# Reading a minibinder interface on a phage portal protein

The target is a phage portal protein from a bacterial source, possibly just one domain of it. The site combines a largely hydrophobic helix, which has an arginine at one end, with neighboring strands and loops.

Target sequence: MQEISGSLSEVIRAYSDHNLLVPAATDVQLNPFYKYHVEEVAVDLSENSGDIYKVNRIPTGKKDGKGKEIWQDTYSLSKPLLNKLAMAAGIQFNPQQTYGRKIDATTYRAQAQGAMRKADGTYRSEVDQREICLEDEEDRFRRESTDKAVRGITDKKAAEEAAKIFAGKWIDDTDKWGNHIKAYVIAEKDRERYIERYVKVNMALLRKSWAEKALTGAKLRVIRALLGIKSCYTIDELKKNFAIPTVIFSPDYSDPQVRQAMLMQGMNSVNNMFGMPQIEVKNVDFATDSNIIDEGDLDNPAFTSELPDEDMGEIQQEAFAQPEQEEPNEPDPQPEEDRTADFQCSRCGTIINEKVYEYSINKFGEPLCIKCQRGGGRR

Starting minibinder, 64 residues: SSEELEEQIDEIEDDFLEQYGPIYENMQRAARFTGGPTPELQQNYREQIRPLVEDLLRQLAALQ

Folding the sequences together gives this model.
């Protein structure tokens, strides 16, 4: 439902049953040349919509009949919903400042600049960046696949395909919506083989798409910043539509204050305009990387990463008490995230992270990648 | 009469505002990524509004 209103207070009252996206707007004064135009966006709450994803659980502050703390899931907004919100808000991206480039052979950086209208009729813009580091993403895929192998693959198609290839067992579990499911745990003897293939498939896919993923991530960060989108929502909050007040140029020339303001502005000329900031861009060229992969694995759901694109590369700093930040959706119980160091397998030269290095030194007396650990250290 | 004069002033002002409004709005849209209009945009804006202001003032002076 679209509505034009003369005041923000009227908009707030009219949309009190909505998620109203008015960033820091309680003290924003509507320019008398403009009126509010409110767009509504509904959230598709179905399990397969792609509009939201689970981020965390938080306590409600209430207890059940047995005195136990009641917890509720929280969700963040995915790319499809953020794009709908951006369209409804009239967010425009500057094509000259929205681009990406390779920083070096393993890092791609994208930048985006977006703008939307303020209540005074001028524009507000945001600039943000998203980096994808291949080593960090490889570590993430390795942690993700390790957790899936140990705790069980919960996506039905992925679990079924993995069961065809790898030894394991089915266990009872629940999905992120609370439904009962079966999960497939990979047997220890097959875990390394599963992890290696999972990582290789996802790294191959990432190299094909990392430019798009970085650029999308930068754009989504700009959208979140411009709209003041919360880091998380409860399902009850998401049952409410979003309402996005924009402004349209619709002066009421019968209003003496509007007439006087516009006459004065026209007669006085524009005297207080300013230059704009300049954003520098650096270009870096890199050698190609080779992929060795079974082409059938590219389409196999057993190896498909399930995390939303905007979660790539960032680790939440605090526990469940900080649901406002974007973060990778990591079910992995592994050690704290370490920056990949310059460690190499002593037998094959594969780059290994610090955790693998430390384990290998402690267990085998030399730095070995997981592959060599299973093949070389146990022979 | 003072009512007639006020109506004539309102008509002159309405003519100006109907032409000025779109020029103002176009400038705001053209400056959406720059934190305000560039010097070139400012000059373009001034060149568009100058004749409108001159006509407004001329017509108001003719009434007085």
């Amino acid at each position: 439902m679209q509505e034009i209103s003369g005041s923000l207070s009227e908009v707030i009252r009219a949309y009190s049953d909505h998620n109203l996206l008015v960033p820091a707007a309680t003290d924003v004064q509507l320019n008398p040349f403009y009126k509010y135009h409110v767009e509504e966006v509904a959230v598709d709450l179905s399990e397969n919509s792609g509009d939201i994803y689970k981020v965390n659980r938080i306590p409600t502050g209430k207890k059940d009949g047995k005195g136990k703390e009641i917890w509720q899931d929280t969700y963040s907004l995915s790319k499809p919903l953020l794009n709908k919100l951006a369209m409804a808000a009239g967010i425009q991206f500057n094509p000259q400042q929205t681009y990406g480039r390779k920083i070096d052979a393993t890092t791609y950086r994208a930048q985006a600049q977006g703008a939307m209208r303020k209540a005074d009729g001028t524009y507000r813009s945001e600039v943000d960046q998203r980096e994808i580091c291949l080593e960090d993403e490889e570590d993430r895929f390795r942690r993700e696949s390790t957790d899936k192998a140990v705790r069980g693959i919960t996506d039905k198609k992925a679990a079924e395909e993995a069961a065809k290839i790898f030894a394991g067992k089915w266990i009872d579990d629940t999905d992120k919506w609370g439904n009962h499911i079966k999960a497939y745990v990979i047997a220890e003897k097959d875990r390394e083989r599963y992890i290696e293939r999972y990582v290789k498939v996802n790294m191959a896919l990432l190299r094909k798409s990392w430019a798009e993923k970085a650029l999308t991530g930068a754009k989504l960060r700009v959208i979140r910043a411009l709209l003041g989108i919360k880091s998380c929502y409860t399902i009850d909050e998401l049952k409410k539509n979003f309402a996005i007040p924009t402004v349209i140029f619709s002066p009421d020339y019968s209003d003496p204050q509007v007439r006087q303001a516009m006459l004065m502005q026209g007669m006085n000329s524009v005297n207080n305009m300013f230059g704009m900031p300049q954003i520098e861009v650096k270009n870096v060229d890199f050698a190609t990387d080779s992929n060795i992969i079974d082409e059938g694995d590219l389409d196999n759901p057993a190896f498909t990463s399930e995390l939303p694109d905007e979660d790539m590369g960032e680790i939440q700093q605090e526990a469940f008490a900080q649901p406002e930040q974007e973060e990778p959706n990591e079910p992995d119980p592994q050690p704290e995230e370490d920056r990949t160091a310059d460690f190499q397998c002593s037998r094959c030269g594969t780059i290994i992270n610090e955790k693998v290095y430390e384990y290998s030194i402690n267990k085998f007396g030399e730095p070995l990648c997981i592959k060599c650990q299973r093949g070389g250290g146990r022979r | 009469s003072s009512e007639e004069l006020e109506e004539q002033i309102d008509e002159i002002e309405d003519d100006f505002l109907e032409q000025y409004g779109p020029i103002y709005e176009n400038m705001q849209r053209a400056a959406r990524f720059t934190g305000g209009p560039t010097p070139e945009l400012q000059q373009n804006y001034r060149e568009q509004i100058r004749p409108l202001v001159e006509d407004l003032l001329r017509q108001l002076a003719a009434l007085q």

All structures and binding outcomes here come from computation rather than measurement. Each mutant is built on the best design so far, called the parent, and compared with it.

## Helix 1 and the following loop

The first mutant combines Y20S and F33N, and per the model, binding drops sharply. In the parent, binder Y20 lies against target Q265 and G266. Binder F33 nestles among target Q92, F93, N94, Q113 and A115, with a backbone hydrogen bond to Q113. The mutant cannot be placed reliably. Replacing both rings with small polar groups probably removes too much buried surface, though neither change can be blamed alone.

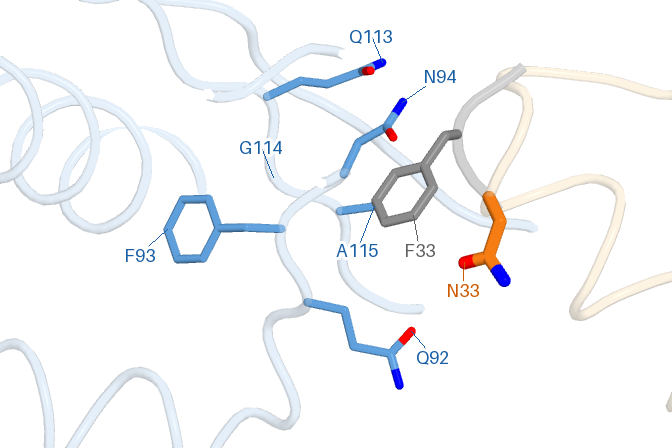
F33N laid onto the parent's pose near target Q92, F93, N94 and Q113, with the old side chain gray, the new one orange and target residues blue. Here and below, any dashes link polar atoms that lie close in one sampled model; only those that persist from model to model count as bonds in the text.

Once L17F and R29Q are made, the predicted interaction is strengthened. Binder F17 keeps the leucine's contacts with target Y253, M262 and L263 and also reaches R259. Binder Q29 still rests on target Y123, but no longer puts a positive charge beside target R117. Extra packing or reduced repulsion could explain the gain, which comes even though binder V53 and L56 leave target M267. This mutant becomes the parent.

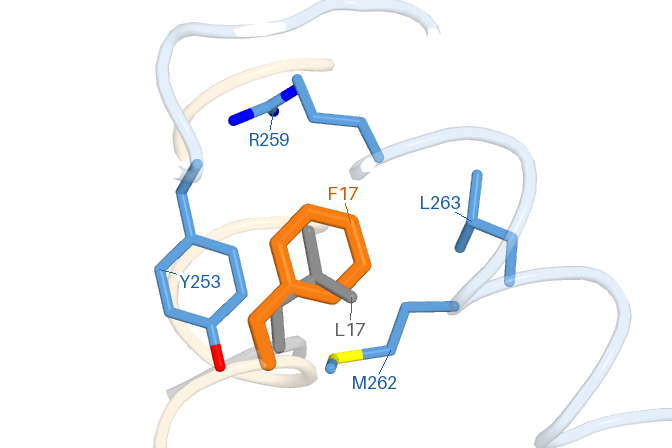
L17F beside target Y253, R259, M262 and L263.

If E25S and R32N are introduced, the computed verdict is severe impairment. The parent's E25 forms a salt bridge with target R117, hydrogen-bonds to Y34 and touches F249. Binder R32 hydrogen-bonds to target Q92 and leans on Y123. The mutant has no dependable docked position, plausibly because the shorter, neutral side chains cannot reach those partners.

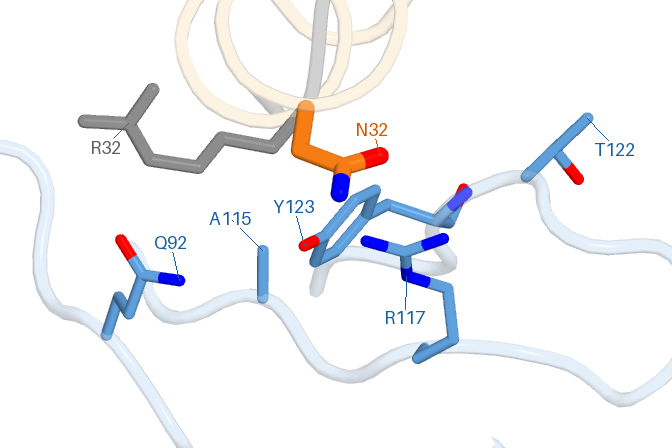
R32N laid onto the parent's pose near target Q92, R117 and Y123.

## Where both helices face the target helix

With F16W and P39S, modelled binding falls far below the parent's. Binder F16 normally sits against target L263, while P39, in binder helix 2, has no lasting target contact. Again the model settles on no clear arrangement. Tryptophan may be too bulky, or losing proline may alter the binder's shape, and this pair cannot distinguish the two.

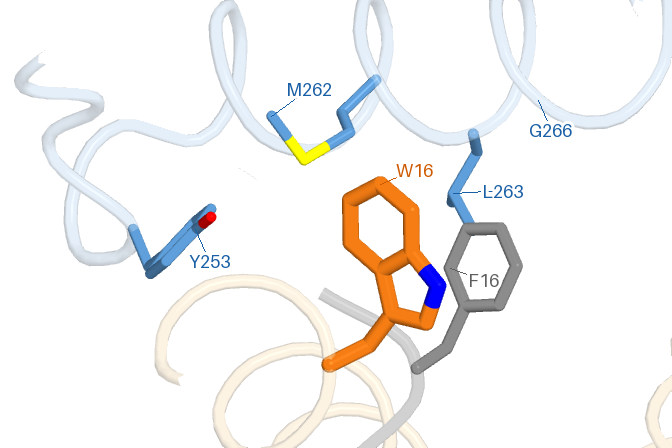
F16W laid onto the parent's pose near target Y253, M262, L263 and G266.

Making I49V on its own strengthens the predicted interaction. Binder I49 presses against target S269 and V270, whereas valine only grazes these and G266. Meanwhile binder R50 gains contact with target V270. Trimming a methyl group may let helix 2 settle more comfortably, so less contact at one position need not mean a poorer interface. V49 is carried forward in the new parent.

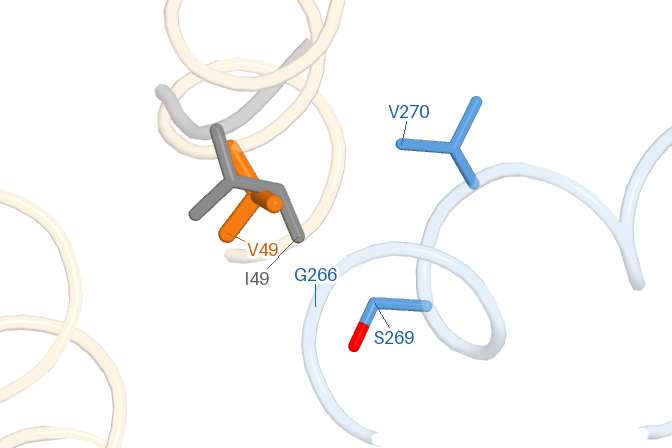
I49V beside target G266, S269 and V270.

For F16V, the verdict is a large loss of predicted binding. Valine does not maintain the ring's contact with target L263, and the binder shifts. Hydrogen bonds from binder F33 to target Q113 and from binder Y45 to target S269 disappear, as does the contact between binder R50 and target V270. Since this is a lone change, it suggests that F16 helps position the whole binder.

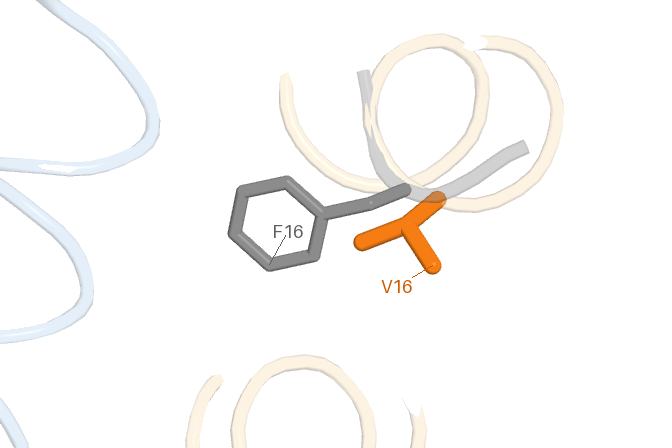
F16V with the parent laid onto the new pose, and no target residue near enough to draw.

## Along the face of helix 1

After D10H and E25R, computed binding moves downward. Binder H10 trades the aspartate's salt bridge with target R259 for hydrogen bonds and packing with the same residue. Binder R25 still touches target F249 but loses the bonds to Y34 and R117. Binder Q28 gains target G121, while binder Y24 and Q29 lose target Y34 and Y123, respectively. Both changes remove an acid facing a target arginine, which is the likely cost.

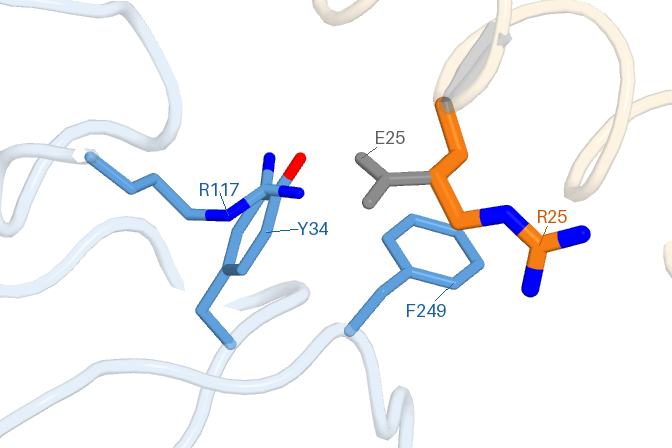
E25R beside target Y34, R117 and F249.

Once Y20H is made, the modelled interaction is roughly preserved. Binder Y20 covers target M262, Q265 and G266. Histidine gives up G266 but adds a hydrogen bond to the M262 backbone. Nearby contacts also rearrange, with binder Y45 switching its hydrogen bond from target S269 to Q265. The gains and losses seem to cancel, and the parent keeps Y20.

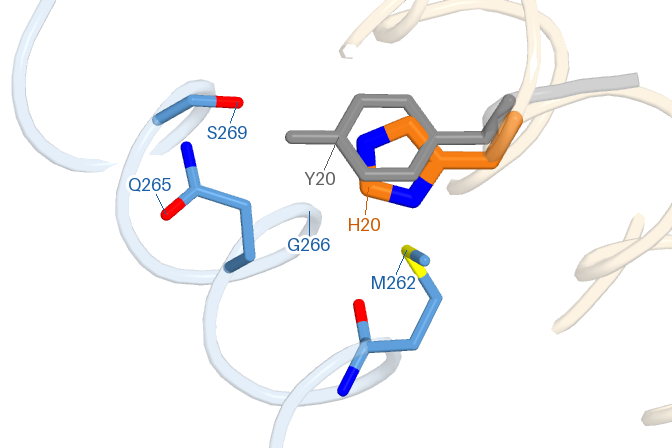
Y20H beside target M262, Q265, G266 and S269.

## The loop and helix 2

Introduce R32L with F33Q, and the prediction is much weaker binding. Binder L32 loses the hydrogen bond to target Q92, although it touches Q92, A115, M116, R117 and Y123. Binder Q33 merely brushes the target loop from Q92 to P95, and binder Q29 loses target Y123. The leucine's wider contacts apparently cannot make up for the missing ring, though the two changes are not separated here.

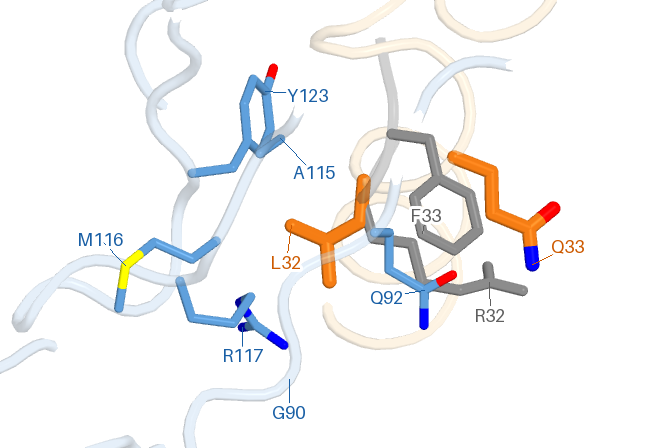
F33Q and R32L near target Q92, A115, R117 and Y123, with the parent laid onto the new pose.

Per the model, V49I with R50E sends binding steeply downward. The contacts do not explain this: binder residue 49 still skims target G266, S269 and V270, and binder E50 touches V270 as the arginine does. Undoing the helpful I49V may contribute, as may reversing the charge at position 50.

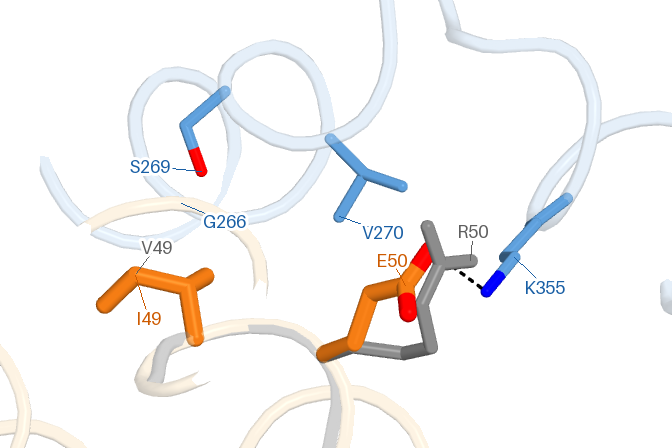
R50E and V49I near target G266, S269, V270 and K355, with the parent laid onto the new pose.

## From the middle of helix 1 to the loop

With F17L and R32M in place, the predicted interaction stays about as strong as the parent's. Binder L17 meets the same target residues as phenylalanine: Y253, R259, M262 and L263. Binder M32 lies against target Q92, A115 and Y123 without the arginine's hydrogen bond. Binder F33 gains target G114 but loses its backbone bond to Q113. Neither F17 nor R32 looks essential, but the parent is kept.

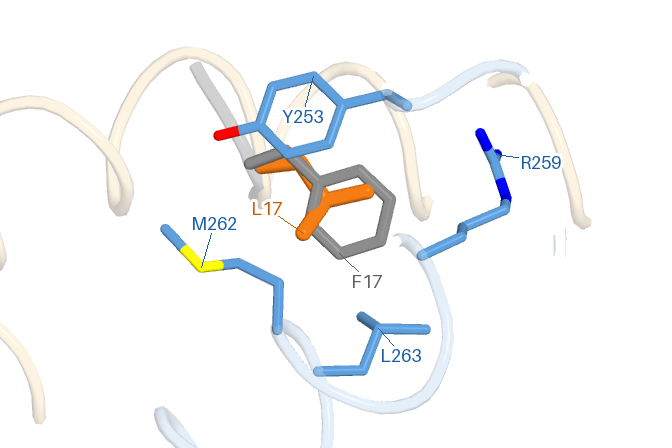
F17L beside target Y253, R259, M262 and L263.

If F17L is paired with Q28M instead, the computed verdict is essentially no change. Leucine again keeps the same partners, now with a backbone hydrogen bond to target Y253. Binder M28 settles onto target G121 and T122, which glutamine only skirts. Neither change is kept. Since leucine is tolerated in both pairings, the earlier gain may owe more to R29Q than to L17F, although R29Q is never tested alone.

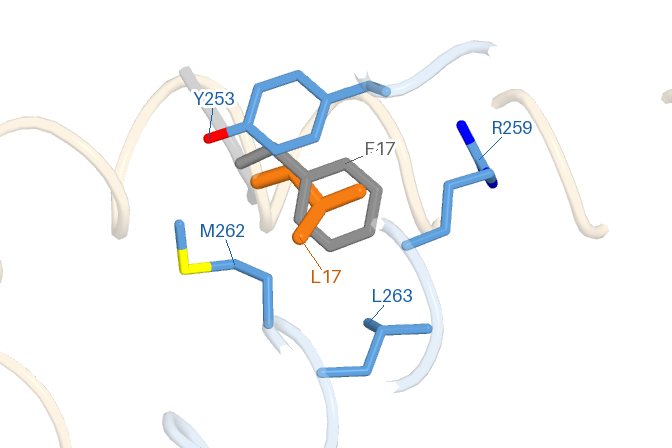
F17L in this pairing, with target Y253, R259, M262 and L263.

After Y20F and R32V, modelled binding moves neither up nor down appreciably. Binder F20 still covers target M262, Q265 and G266, so the tyrosine hydroxyl appears dispensable. Binder V32 keeps target Y123 but cannot hydrogen-bond to Q92. Binder F33 again exchanges its Q113 bond for contact with target G114, binder V53 gains target G266, and binder Q29 loses target Y123. The parent stands. Such tolerance at position 32 points toward F33Q as the main problem in the earlier loop mutant.

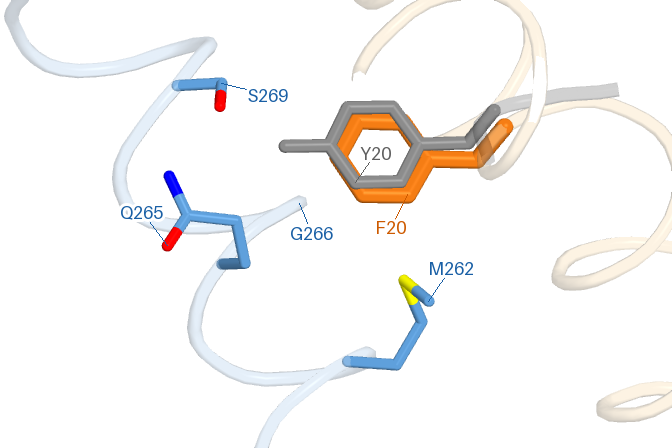
Y20F beside target M262, Q265, G266 and S269.

## The whole interface

The best design of the series carries L17F, R29Q and I49V. It is predicted to bind far better than the start, and its interface is modelled with confidence.

Final sequence: SSEELEEQIDEIEDDFFEQYGPIYENMQQAARFTGGPTPELQQNYREQVRPLVEDLLRQLAALQ

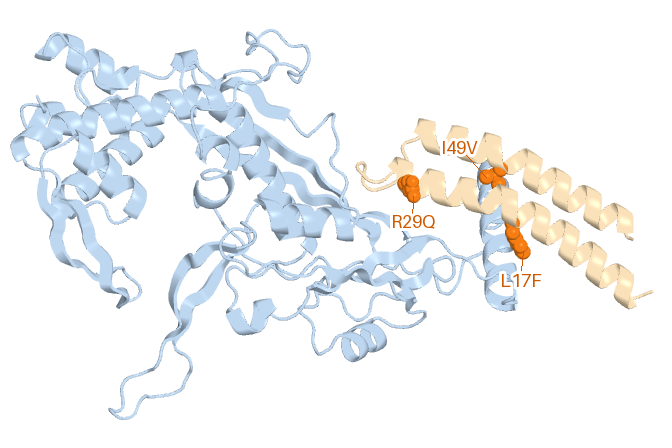
The final complex, with the target pale blue, the binder pale orange and side chains that differ from the start as orange spheres.

The predictions favor a hydrophobic face on binder helix 1 against target M262, L263 and G266. That means phenylalanine at 16, phenylalanine or leucine at 17, and a ring at 20, where tyrosine, histidine and phenylalanine all serve. Binder Y24 extends this face toward target Y34 and F249. In the binder loop, they favor phenylalanine at 33, while 32 accepts arginine, methionine or valine. On helix 2, they favor valine over isoleucine at 49, with R50 retained beside target V270.

Around this core, the favored designs place binder D10, E13 and D14 against target R259, and binder E25 against target R117 with a neutral residue at 29. The clearest thing to avoid is shrinking F16 to valine. The paired changes also caution against replacing the rings at 20 and 33 with small, non-aromatic polar side chains, removing the acids that face target arginines, or putting positive charge near target R117.